Q: A tyrosine sits on a helix of the target, UPF0102 protein A2046_12020 from Bacteroidota, with leucines and lysines nearby. How does a minibinder meet this site?

Target sequence: MTNNIKIGDEGEILAVAYLLKKGYKILEKKWRFAHKEIDIISKIDNIIVIVEVKTRKKNSIINPAEAVTIKKQKHLIAAAQAYIEQNNLNNNIRFDIISIVYSGNKADIEHIEDAFYPYLL

Starting binder: QLTKKELKREYRKALAGLLAVLDSAEETESEDGKTSRKTFTASNIKEIIKQISKMDYYAKQLGWSYAQAAFELYLDEDEDEDFDDQ

A: The tyrosine is target Y18. The binder's first two helices lie against its helix, the binder's second strand pairs with the target strand around I109, and its third helix reaches target K25 to K29. All structures and binding effects here are computer predictions, not laboratory measurements.

Q: The first step makes F40->Y and I45->H in the binder. Strand residue F40 touches target L14 and I109, and helix residue I45 also touches L14. What affinity change is expected?

A: A decrease. Y40 moves to target Y18 and K21, keeping I109, while its backbone hydrogen bond slips from A107 to I109. H45 keeps L14 and reaches target Y102 and N105 to A107. Added polarity near a greasy patch may disturb the strand pairing. Neither replacement is kept.

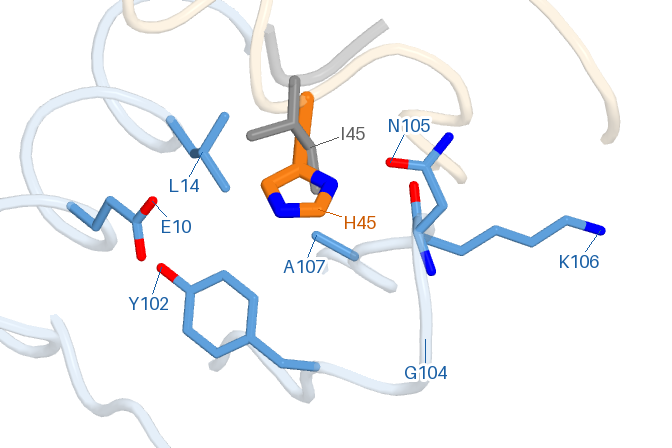
I45->H near target L14, Y102 and N105, with the old side chain gray, the new one orange and target residues blue. Only one of the repeated predictions is pictured each time, with dashes for its possible hydrogen bonds; only those that persist from model to model count as bonds in the text.

Q: Next come A42->L and A70->F. A42, in the second helix, meets target N105, and A70, in the third, meets target K25. What is the predicted net effect on binding?

A: A net loss. L42 keeps the same contacts and F70 adds target L20, but binder A67 loses its backbone bond to target L27. The extra bulk may push the third helix out of place. Both are dropped.

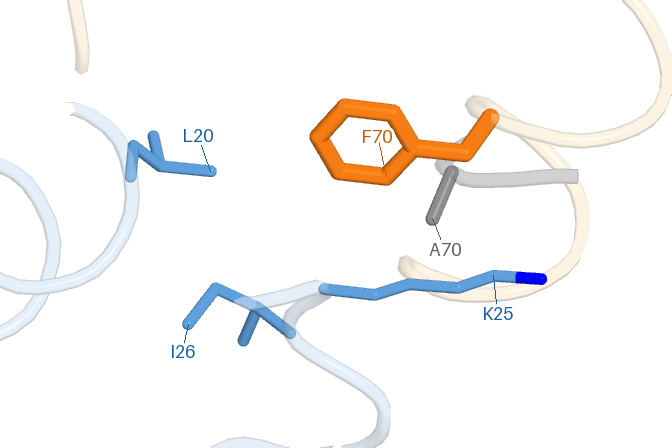
A70->F beside target L20, K25 and I26.

Q: R37, on the pairing strand, makes a salt bridge with target E110, and third-helix Y66 covers target L27 to K29. Do R37->K and Y66->V give better predicted affinity?

A: No, about equal affinity, so the start stands. K37 touches E110 without the bridge, and V66 lies against target I26 to E28. Neither that bridge nor the aromatic ring seems essential.

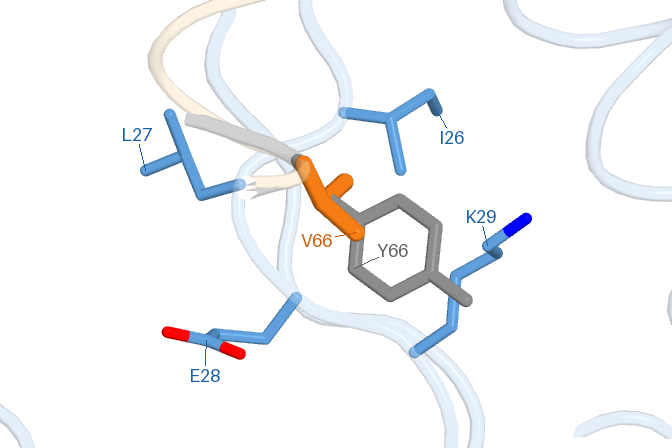
Y66->V with target I26 to K29.

Q: Now R37->K comes with L18->K. Binder L18, in the first helix, rests on target A17, and R37 still bridges E110. How does this rank against the best design so far?

A: Far below it in predicted binding, and no reliable arrangement of the complex emerges. Since R37->K was tolerated a step ago, the suspect is K18, which puts a charge where leucine covered a nonpolar surface.

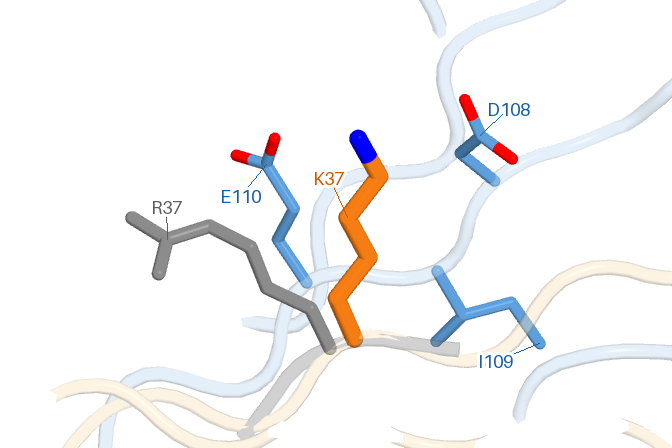
R37->K by target D108, I109 and E110.

Q: In the second helix, I45 touches target L14 and I52 touches target I13. After I45->E and I52->V, is the modelled binding more or less avid?

A: Much less avid, it seems, and the pair is discarded. Both contacts persist, but E45 sits near target E10, and binder I49 leaves target I5. Repulsion between the glutamates is a plausible cause, though the smaller valine may contribute.

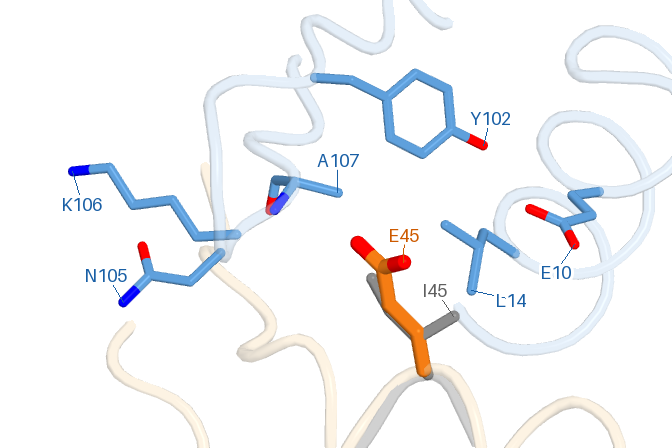
I45->E near target E10, L14 and Y102.

Q: First-helix L19 leans on target K21, and A42 makes a backbone bond to target N105. What affinity change is expected from L19->K and A42->D?

A: A large decrease, so neither stays. D42 keeps the bond, while K19 finds no lasting partner. Lysine probably makes a poor neighbour for the positive K21, although a cost from the aspartate cannot be excluded.

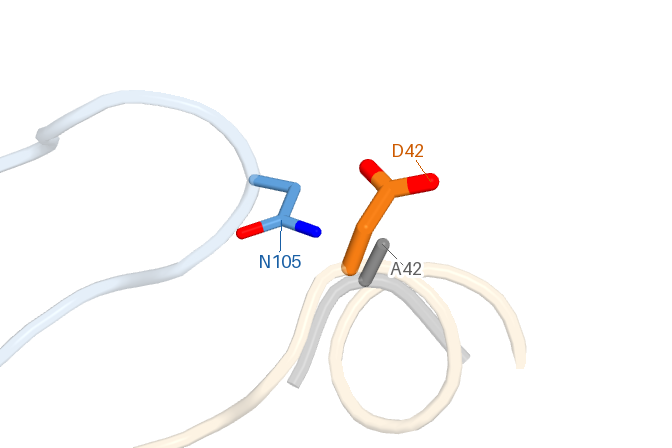
A42->D next to target N105.

Q: E27, in the first strand, only grazes target Y18 and K22, while F40 sits on target L14 and I109. What net effect is predicted for E27->Q and F40->A?

A: A net loss, and both are set aside. The binder shifts, and Q27 has no stable contact. A40 touches target Y18, its backbone bond moves to I109, and binder K34 loses its bond to target E113. Alanine is probably too small to anchor the strand against L14.

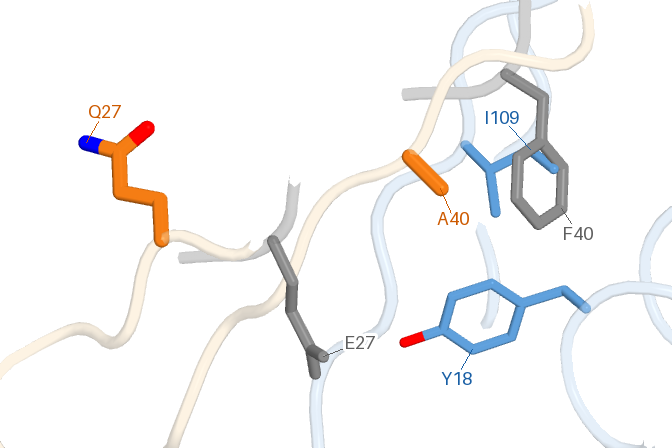
F40->A and E27->Q, with target Y18 and I109 drawn and the old binder laid onto the new pose.

Q: T35, on the pairing strand, touches target E110, and I52 touches target I13. Do T35->S and I52->L give better predicted affinity?

A: No, far poorer affinity, and neither is kept. S35 trades E110 for target I112. L52 spreads over target I13, V16 and A17, while binder I49 leaves target I5. These contacts don't readily explain so large a drop.

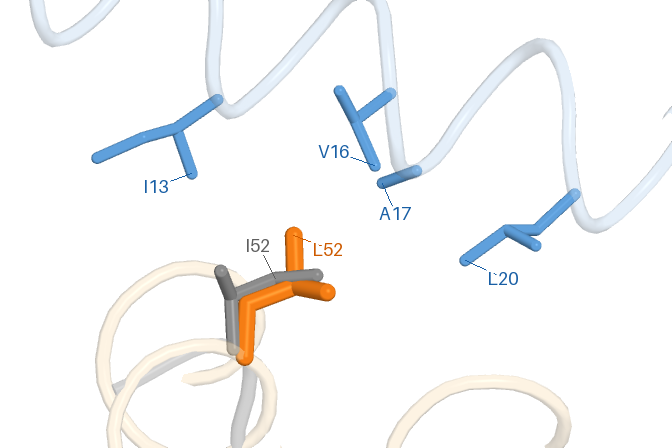
I52->L among target I13, V16, A17 and L20.

Q: The same positions, facing target E110 and I13, now get T35->R and I52->Y. Where does this variant rank in predicted binding?

A: Above the start, and both replacements carry forward. R35 forms a salt bridge with E110 and lies on target I112. Y52 covers target I13 and V16 and hydrogen bonds to target K29. Each seems to combine nonpolar packing with a polar link that the smaller residues tried here did not make, but their shares cannot be separated.

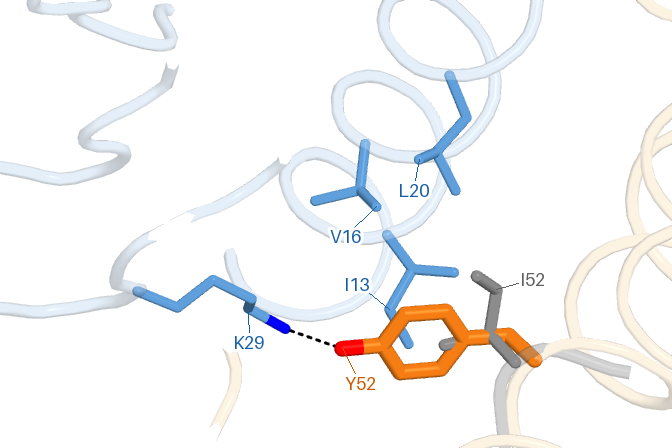
I52->Y with target I13, V16, L20 and K29.

Q: First-helix L15 just brushes target L20, and second-helix I48 rests on target L14. After L15->A and I48->P, is binding predicted to be more or less avid?

A: Much less avid than in the best design so far. A15 loses touch with the target. P48 still meets L14, but the binder shifts and its K34 loses links to target E113 and D114. Proline lacks the backbone NH that a helix needs, so distortion is likely.

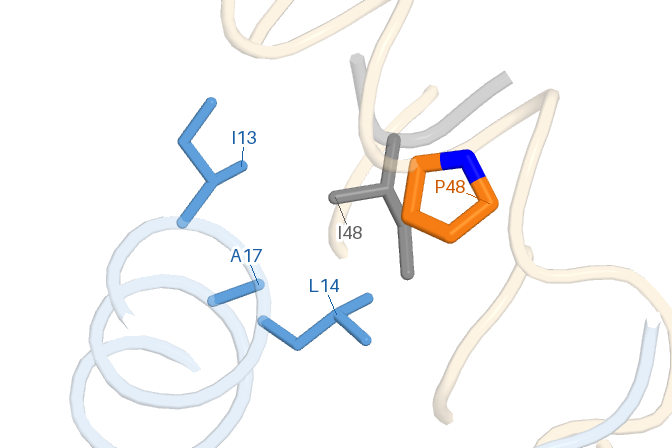
I48->P facing target I13, L14 and A17.

Q: Strand residue K38 lies on target Y18 and pairs its backbone with target I109. Third-helix Y74 skims target K25. What affinity change is expected from K38->E and Y74->F?

A: A decrease, so both are dropped. F74 still skims K25. E38 keeps the old contacts and bridges to target K21, but binder L19 and D23 lose their hold on that lysine. The new salt bridge may come at the first helix's expense.

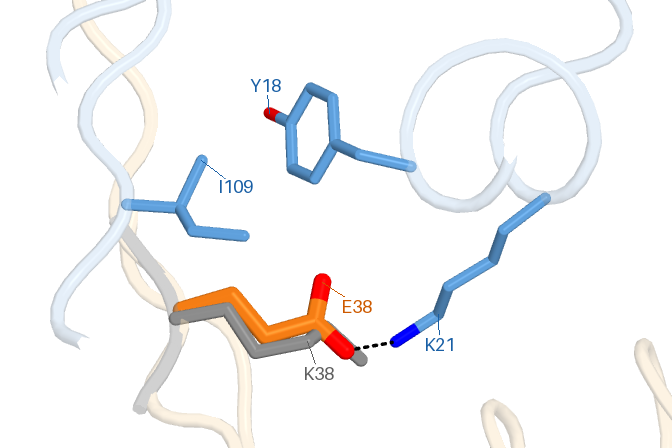
K38->E with target Y18, K21 and I109.

Q: R37 bridges target E110, and A42 is backbone-bonded to target N105. What is the predicted net effect of R37->K with A42->P?

A: No net effect, and the best design so far stays. K37 touches E110 without bridging. P42 gives up the bond but nestles against target N105 and K106. Proline is probably tolerable here because it sits at the start of its helix.

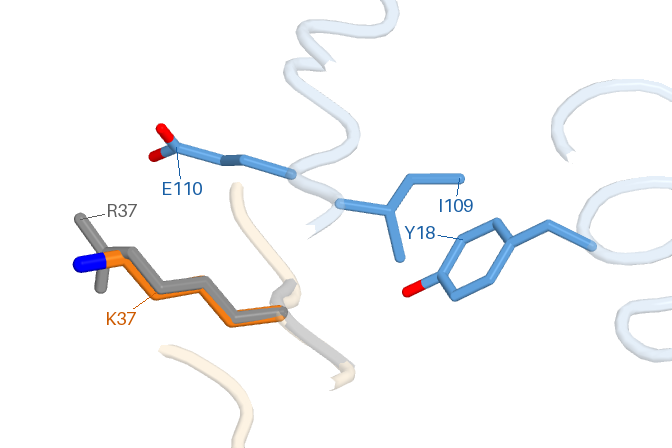
R37->K near target Y18, I109 and E110.

Q: K38 lies on target Y18, and second-helix I49 touches target I13. Do K38->L and I49->W give better predicted affinity?

A: No, poorer affinity, and neither is retained. W49 covers target E10 and I13. L38 keeps Y18 and reaches target K21, which binder L19 and D23 again release. As with glutamate, a side chain extending toward K21 may crowd them out, though tryptophan's bulk could also matter.

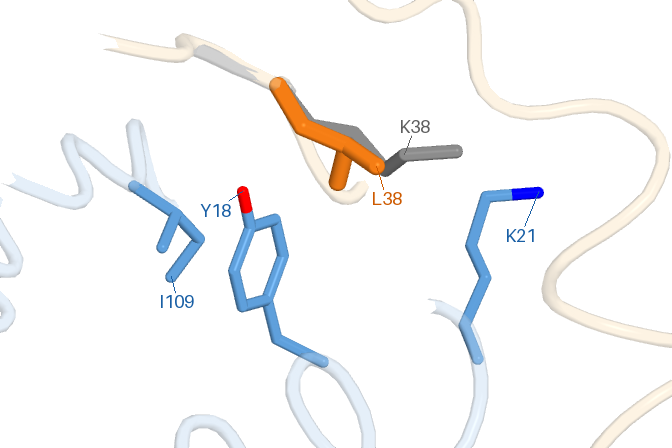
K38->L with target Y18, K21 and I109.

Q: Next are K38->V and F40->L, where K38 touches target Y18 and F40 touches target L14 and I109. How does this variant rank in predicted binding?

A: Above the best design so far, so both carry forward. V38 and L40 preserve those contacts and the backbone pairing. Binder D23 now also packs against target K21, and binder E27 bridges target K22. Valine suits strands and stays clear of K21, while leucine may fit the greasy patch better than a ring or an alanine. Either could account for the gain.

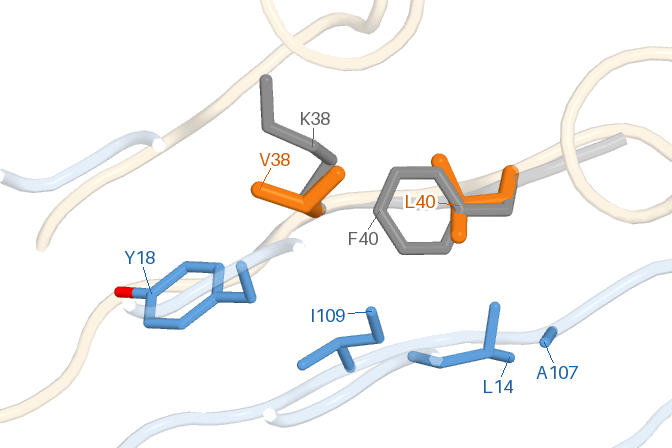
F40->L and K38->V with target L14, Y18, A107 and I109.

Q: In the third helix, Y66 now touches target I26 and K29, while D78 has no regular partner. After Y66->F and D78->I, is the modelled binding more or less avid?

A: Apparently neither, so nothing is adopted. F66 keeps the same contacts and I78 stays unengaged, though binder A67 loses its bond to target L27. The tyrosine's hydroxyl seems to add little.

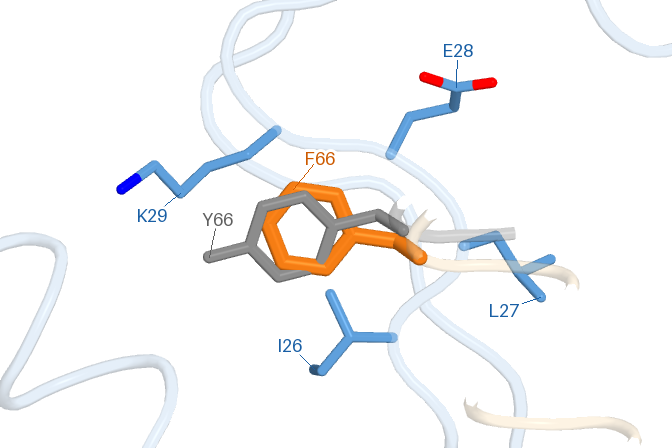
Y66->F against target I26 to K29.

Q: E27 bridges target K22, and I49 touches target E10 and I13. What affinity change is expected from E27->K and I49->R?

A: None to speak of, and neither is kept. K27 has no consistent contact, while R49 leaves I13 and forms a salt bridge with E10. One bridge may offset the other, or both may matter little.

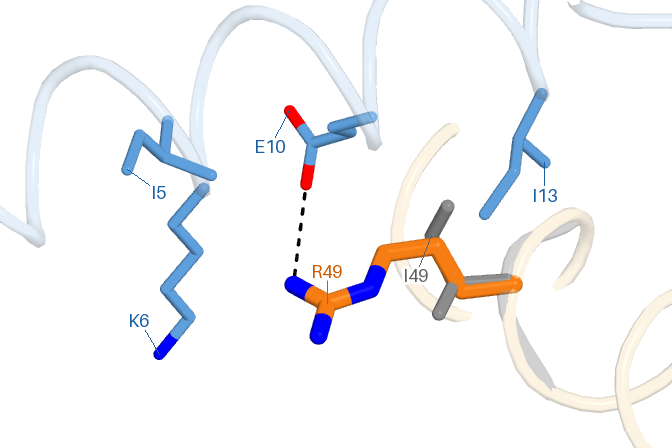
I49->R near target I5, K6, E10 and I13.

Q: Which design is best overall?

A: The one carrying T35->R, K38->V, F40->L and I52->Y, which is predicted to bind far better than the start.

Final binder: QLTKKELKREYRKALAGLLAVLDSAEETESEDGKRSRVTLTASNIKEIIKQYSKMDYYAKQLGWSYAQAAFELYLDEDEDEDFDDQ

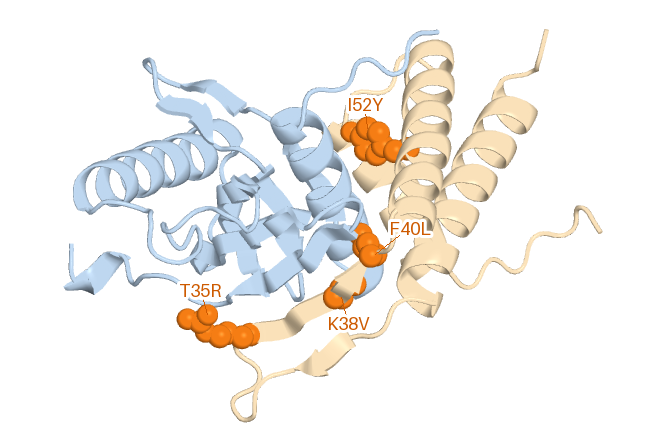
The final complex, with the target pale blue, the binder pale orange and side chains that differ from the start as orange spheres.

Q: What does this target want from a binder?

A: The predictions favor a strand paired with target A107 to H111, backed by nonpolar helix faces. On that strand they favor arginine at binder position 35 for target E110, compact valine at 38 against target Y18, and leucine at 40 against target L14 and I109. In the helices they favor leucines at 18 and 19, isoleucines at 45 and 48 over target L14, and tyrosine at 52, reaching target I13, V16 and K29. Binder positions 37 and 66 look more forgiving.

They disfavor positive charges at binder 18 and 19, an acid at 45 near target E10, proline within the second helix, alanine or tyrosine at 40, and side chains at 38 that compete for target K21. Because every step changes two residues, each of these preferences remains an inference.